# Designing a nanobody against a carbohydrate kinase PfkB domain-containing protein

Target sequence: MIANEGEIRDISDIDEPEQAACWLLARGPEWVVVTLGARGALLVRADQAVHLPALPAVAADTSGAGDVF

Starting nanobody, numbered sequentially like the target: QVQLQESGGGLVQAGGSLRLSCAASGSTTSMSSAGWYRQAPGKQRELVAHSASSGRTYYADSVKGRFTISRDNAKNTVYLQMNSLKPEDTAVYYCNAWFPRNPYIYDIYWGQGTQVTVSS

In silico complex, binder last:
């Protein structure tokens, strides 16, 4: 399951992506990826999360997600 | 090894109050994000409340105005004050917390759960 910050916030009504991802994991998927725009992505599983830094070429497109924190 | 220990559950009459605690032991770091979830028999686990590392809090609509999440970072403990309890609040309550291992990796822990039973 992959979503950006805005999408997971809209679905979960949870502003912090870490807890929104945990909420979504309880709904069925075994893993969730939250894209964070220029800040990369957060890959979340039941017992661990990894913050992946943005890839140089891919991170330039942040049109919808933005880092609101 | 980090362990989360819930306490404060029990049996309470409708309209009553309980305060849940979730204390972390075995960590050298403070929790970055913490939340309370609940699961009633035959239902999916649902988020009840969460406390972000920023200090923001969020509540499920069903508990808004009745429940309050707080935490004490010095004690690595998160609390859930539950007021005006209803029979539909009956569930096992679980705490969840994220602990940074390094700038890229967070360990996620769940407590074993504490039963809350609200009788009419």
């Amino acid at each position: 399951m992959i979503a950006n910050e805005g999408e997971i916030r809209d679905i979960s009504d949870i502003d912090e992506p870490e807890q929104a991802a945990c909420w979504l994991l309880a709904r069925g998927p075994e893993w969730v990826v939250v894209t964070l725009g220029a800040r990369g992505a957060l890959l979340v599983r039941a017992d661990q999360a990894v913050h992946l830094p943005a890839l140089p070429a891919v991170a330039a497109d942040t049109s919808g997600a933005g880092d609101v924190f | 090894q980090v362990q989360l220990q819930e306490s404060g559950g029990g049996l309470v009459q409708a309209g009553g109050s309980l305060r849940l605690s979730c204390a972390a032991s075995g960590s050298t770091t403070s929790m970055s994000s913490a939340g309370w979830y609940r699961q009633a028999p035959g239902k999916q686990r649902e988020l009840v409340a969460h406390s972000a590392s920023s200090g923001r809090t969020y509540y499920a609509d069903s508990v808004k105005g009745r429940f309050t999440i707080s935490r004490d970072n010095a004690k690595n403990t998160v609390y859930l004050q539950m007021n005006s309890l209803k029979p539909e609040d009956t569930a096992v309550y679980y705490c969840n917390a994220w602990f940074p291992r390094n700038p890229y990796i967070y360990d996620i822990y769940w407590g074993q759960g504490t039963q809350v039973t609200v009788s009419s």

All structures and binding outcomes here are computed predictions, not measurements.

## Step 1: Y106R + I108M

This pair of CDR3 substitutions is predicted to impair binding. In the starting nanobody, Y106 and I108 form backbone-to-backbone hydrogen bonds with target A49 and D47, running alongside a target strand and the loop before it. The variant cannot be placed on the target with confidence. Both new side chains are long and flexible, but their effects cannot be separated, and the starting sequence remains the working design.

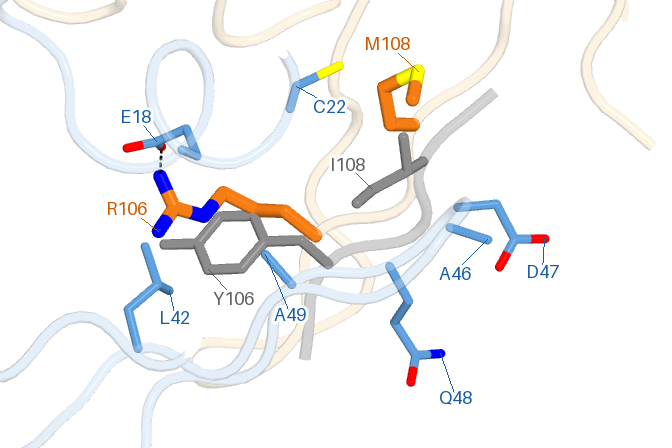
Y106R + I108M near target D47, Q48 and A49, with old side chains in gray, new ones in orange and target residues in blue. Throughout, dashed lines are the polar contacts of just the one model drawn; some don't hold up in repeat predictions, and the text doesn't count them.

## Step 2: Y106W

Tryptophan at 106 is predicted to improve binding greatly. It keeps the backbone hydrogen bond to target A49 and also lies against A49, V50 and H51, so its larger ring probably covers strand surface that tyrosine leaves unused. The pose shifts too: binder S33 trades its hydrogen bond to target Q19 for one to E18, and binder Y37 lets go of Q19. Y106W enters the working design.

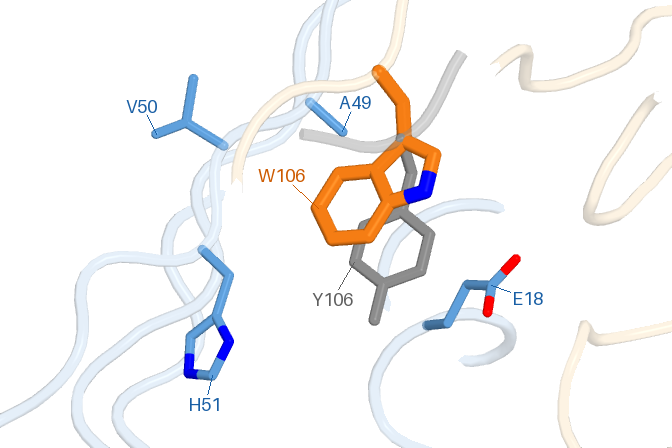
Y106W beside target A49, V50 and H51.

## Step 3: A34V

Predicted binding is impaired by A34V in CDR1. Alanine has no steady contact with the target, and valine only grazes target Q19. Binder S33 and Y37 regain hydrogen bonds to Q19, while those from S33 to target E18 and from binder Q44 to the target R27 backbone disappear. This exchange does not clearly explain the decline. A34 stays for now.

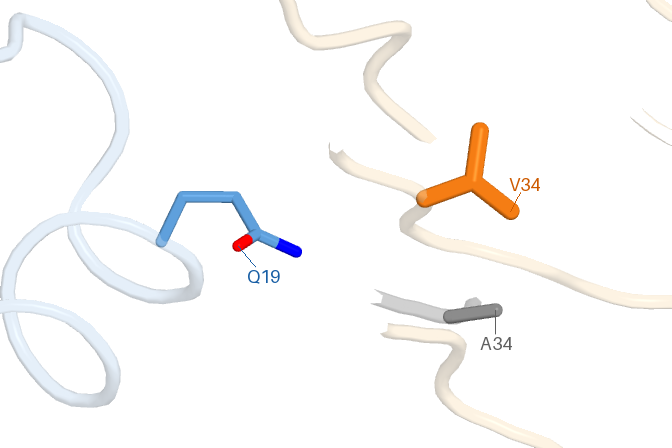
A34V near target Q19.

## Step 4: Y58V + D107S

Together, these substitutions leave predicted binding about the same. In CDR2, valine preserves the contact of Y58 with target I14 and also reaches Q19. In CDR3, D107 only skims target D47 and Q48, and serine skims D47. Neither the ring nor the charge appears essential, and the pair is not adopted.

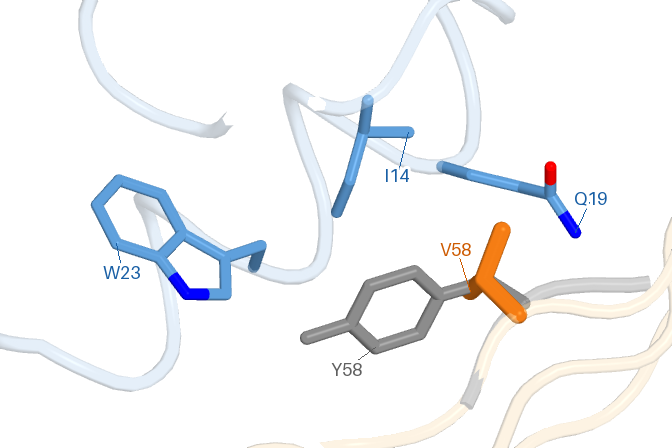
Y58V with target I14, Q19 and W23.

## Step 5: Y58Q

Y58Q makes little difference to predicted binding. Glutamine still rests on target I14, adds contact with D15, and hydrogen-bonds to the backbone of D13 and D15, as an amide can along an exposed loop. Binder S33 and Y37 return to target Q19, giving up E18 and A26 respectively. Gains and losses may cancel, and the working design keeps Y58.

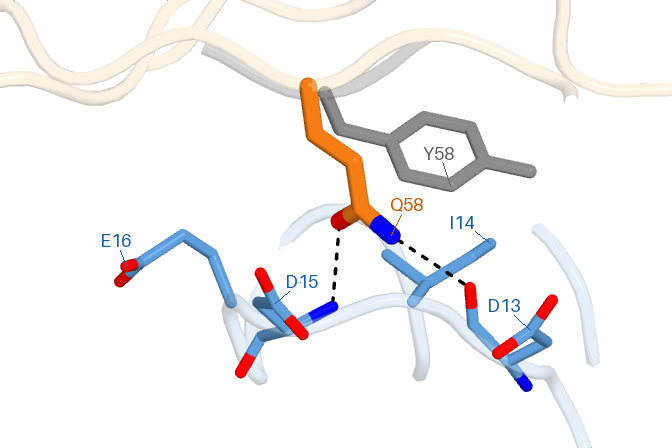
Y58Q beside target D13 to E16, with the old binder laid onto the new pose.

## Step 6: I108L

I108L is predicted to impair binding severely. Isoleucine in this CDR3 position nestles against target A46, D47 and Q48 while its backbone bonds to D47. With leucine, no reliable binding arrangement emerges. The two are equally sized and hydrophobic, so shape is the likely issue: isoleucine branches at the beta carbon, which favors an extended backbone. I108 is retained.

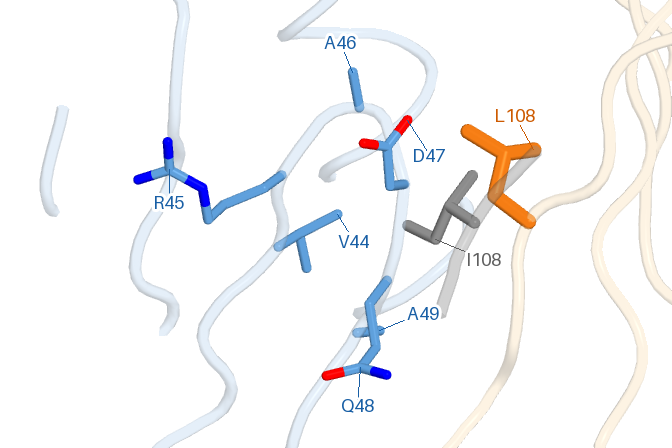
I108L beside target residues V44 to A49.

## Step 7: I108Q

Glutamine at the same position is also predicted to impair binding sharply. The model again fails to settle on a trustworthy complex to compare with isoleucine's fit against target A46 to Q48. Glutamine lacks both the beta branch and the nonpolar character, and either could matter. The working design is unchanged.

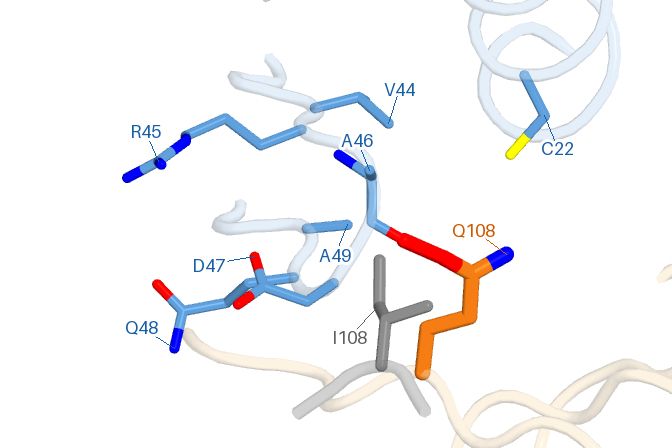
I108Q with target C22 and residues V44 to A49.

## Step 8: W98L

The prediction for W98L is a large impairment of binding. This CDR3 tryptophan spans target E18 and C22 on a helix and V44 and A49 on the strands. Leucine reaches only E18, and the pose shifts. A broad ring seems necessary to bridge this largely nonpolar patch, so W98 stays.

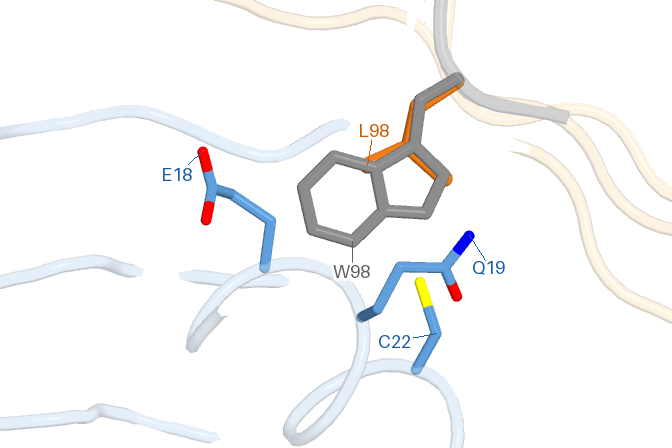
W98L near target E18, Q19 and C22, with the old binder laid onto the new pose.

## Step 9: A34V + Y58Q

In combination, these substitutions are predicted to improve binding, although A34V alone was unfavorable and Y58Q alone was neutral. V34 again brushes target Q19, and Q58 bonds to the backbone of target D13 and D15. Binder S33 now hydrogen-bonds to Q19 while leaning on E18, and Y37 bonds to the Q19 backbone. The single variants show similar contacts, so the source of the gain is unclear; the two may jointly steady this arrangement. Both join Y106W in the working design.

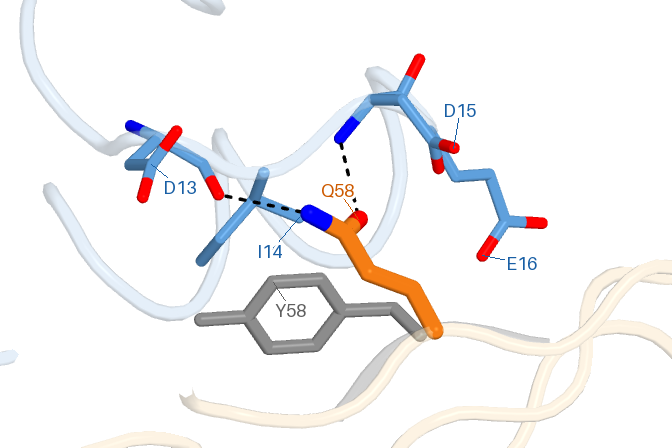
Y58Q beside target D13 to E16, with the old binder laid onto the new pose.

## Step 10: I105W

No real change in binding is predicted for I105W in CDR3. Isoleucine lies against target Q48, whereas tryptophan also hydrogen-bonds to it and extends to V50. The contacts do not explain why this brings no benefit, a reminder that a larger footprint need not make a better design. I105 is kept.

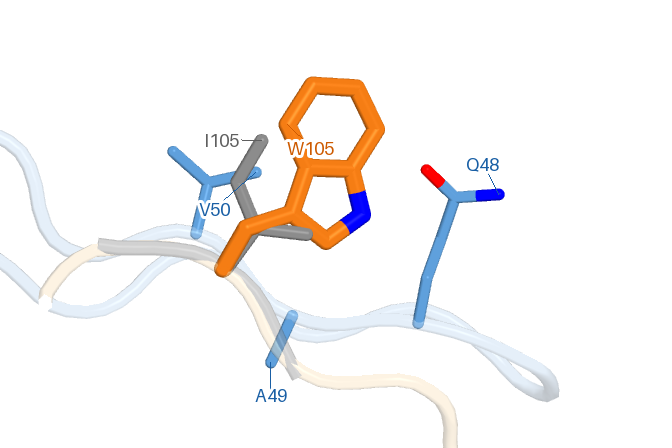
I105W beside target Q48, A49 and V50.

## Step 11: S33N + I105A

These two substitutions are predicted to impair binding. In CDR1, S33 hydrogen-bonds to target E16 and Q19, while asparagine keeps only the contact with E18. Alanine at 105 loses target Q48 and just brushes A49 and V50. Either loss could be responsible, and neither substitution is carried forward.

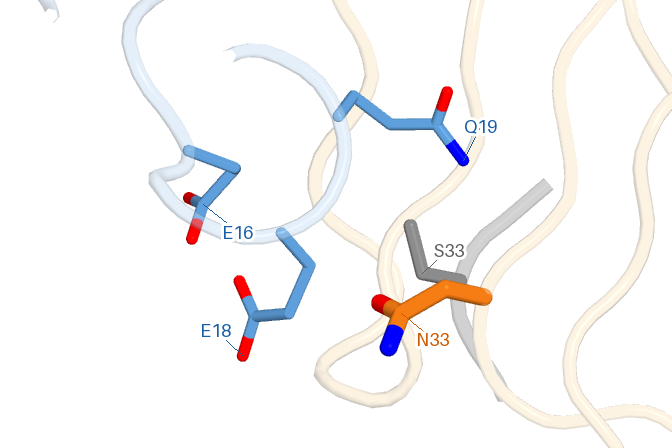
S33N among target E16, E18 and Q19.

## Step 12: I108N

Asparagine at 108 is predicted to impair binding heavily. The backbone hydrogen bond to target D47 survives, but contact with Q48 is lost, and binder W98 parts from target L42. Taken with leucine and glutamine, this suggests that the site depends on isoleucine's particular shape as well as its backbone. The working design keeps I108.

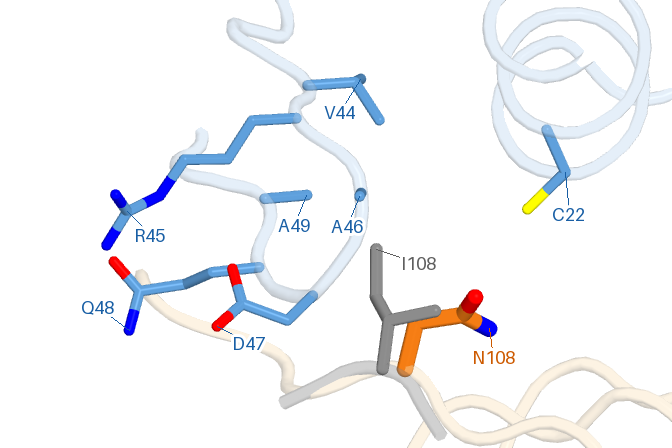
I108N with target C22 and residues V44 to A49.

## Step 13: N96L + Y104V

Binding is predicted to be impaired by this CDR3 pair. Leucine gives up the hydrogen bond from N96 to target Q19 and sits against C22 instead. Valine at 104 preserves the backbone bond to target H51. The lost polar contact is a plausible cause, though removing the tyrosine ring may also contribute. Both substitutions are set aside.

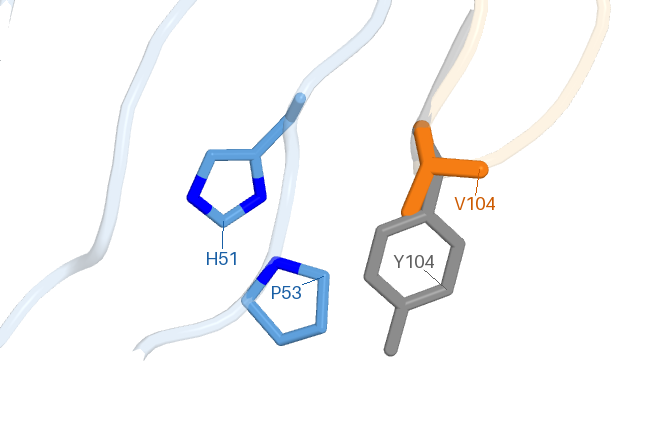
Y104V near target H51 and P53.

## Step 14: N96D

N96D is predicted to impair binding greatly. Aspartate is nearly the same shape as asparagine, yet it loses the hydrogen bond to target Q19 and makes only glancing contact with Q19 and C22. It cannot donate a side-chain hydrogen bond, and its charge may be costly to bury. Since leucine also lacks a donor, a neutral amide appears to suit this position. N96 remains.

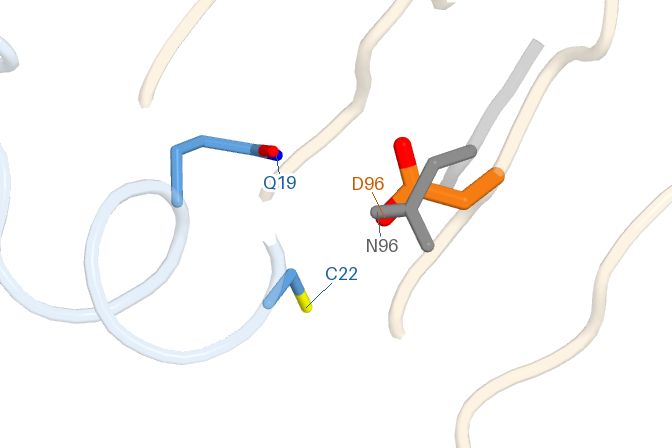
N96D near target Q19 and C22.

## Step 15: R56A + Q58A

Trimming both CDR2 side chains to alanine leaves predicted binding essentially unchanged. R56 has only a marginal contact with target D15, while Q58 bonds to the backbone of target D13 and D15. Neither alanine holds a steady contact. These loop interactions therefore seem dispensable, which cautions against crediting them for the gain in step 9. The working design keeps R56 and Q58.

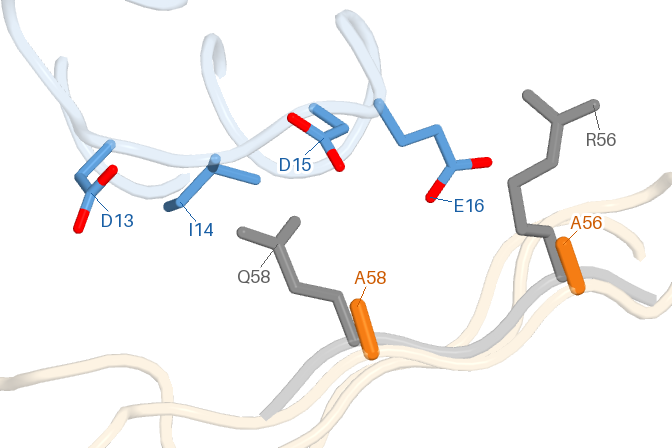
R56A + Q58A beside target D13 to E16.

## Step 16: G35D

A steep impairment of binding is predicted for G35D in CDR1. Like glycine, aspartate makes only faint contact with target Q19, but binder Y37 loses its hydrogen bonds to that residue and S33 loses contact with target E18. A new salt bridge from binder R56 to target D15 does not compensate. The added bulk and charge probably disturb the polar network around Q19, so G35 is retained.

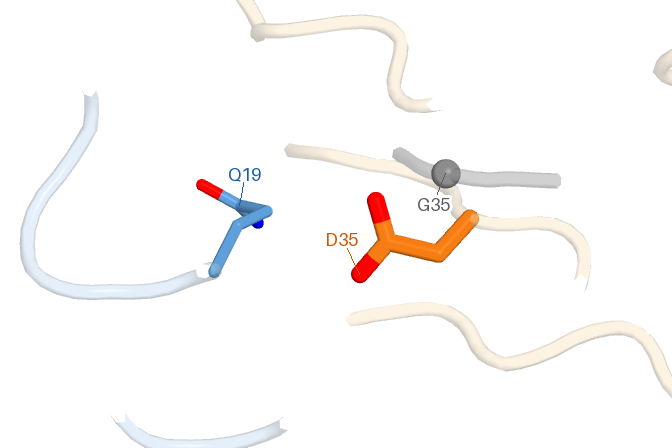
G35D near target Q19.

## Step 17: H50N

H50N in CDR2 is predicted to improve binding. Asparagine keeps histidine's hydrogen bond to target E16 and its contact with Q19, but no longer presses against E16. No contact is gained, so the explanation is tentative: the smaller amide may make the same bond with less crowding. H50N joins the working design.

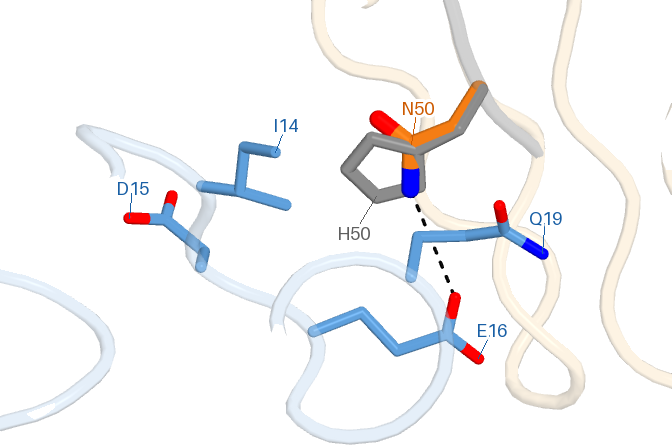
H50N with target I14, D15, E16 and Q19.

## The final design

The best design carries A34V + H50N + Y58Q + Y106W. It is predicted to bind far better than the starting nanobody, and its interface is modelled with confidence.

Final sequence: QVQLQESGGGLVQAGGSLRLSCAASGSTTSMSSVGWYRQAPGKQRELVANSASSGRTQYADSVKGRFTISRDNAKNTVYLQMNSLKPEDTAVYYCNAWFPRNPYIWDIYWGQGTQVTVSS

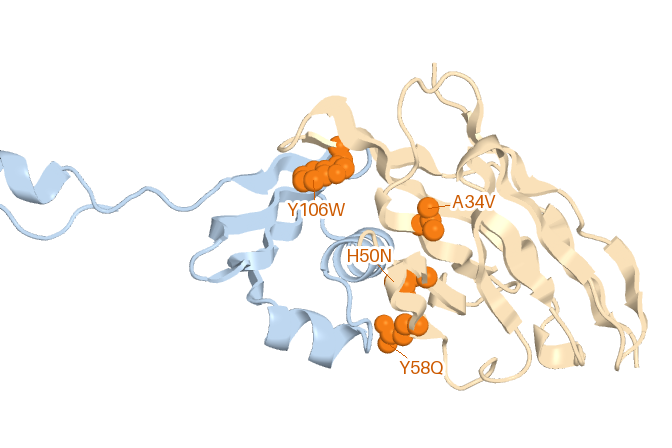
The whole final complex, with the target in pale blue, the binder in pale orange and side chains that differ from the start as orange spheres.

## What this target wants from a binder

The predictions favor a CDR3 that runs along target D47 to H51, with backbone hydrogen bonds from binder positions 104, 106 and 108. Side chains matter here too. Position 106 benefits from tryptophan against the strand, position 108 prefers isoleucine to every replacement tried, and W98 supplies a broad ring between the target's helix and strands.

Around target E16 and Q19, the predictions favor neutral hydrogen-bonding side chains: binder S33, Y37, N50 and N96, with glycine leaving room at 35. V34 helps when paired with Q58, but not alone. Binder positions 56, 58 and 107 appear more tolerant, and 105 accepts tryptophan without gain.

The changes to avoid, on these predictions, are aspartate at binder positions 35 or 96, shrinking W98 to leucine, and replacing I108, even with a close chemical relative.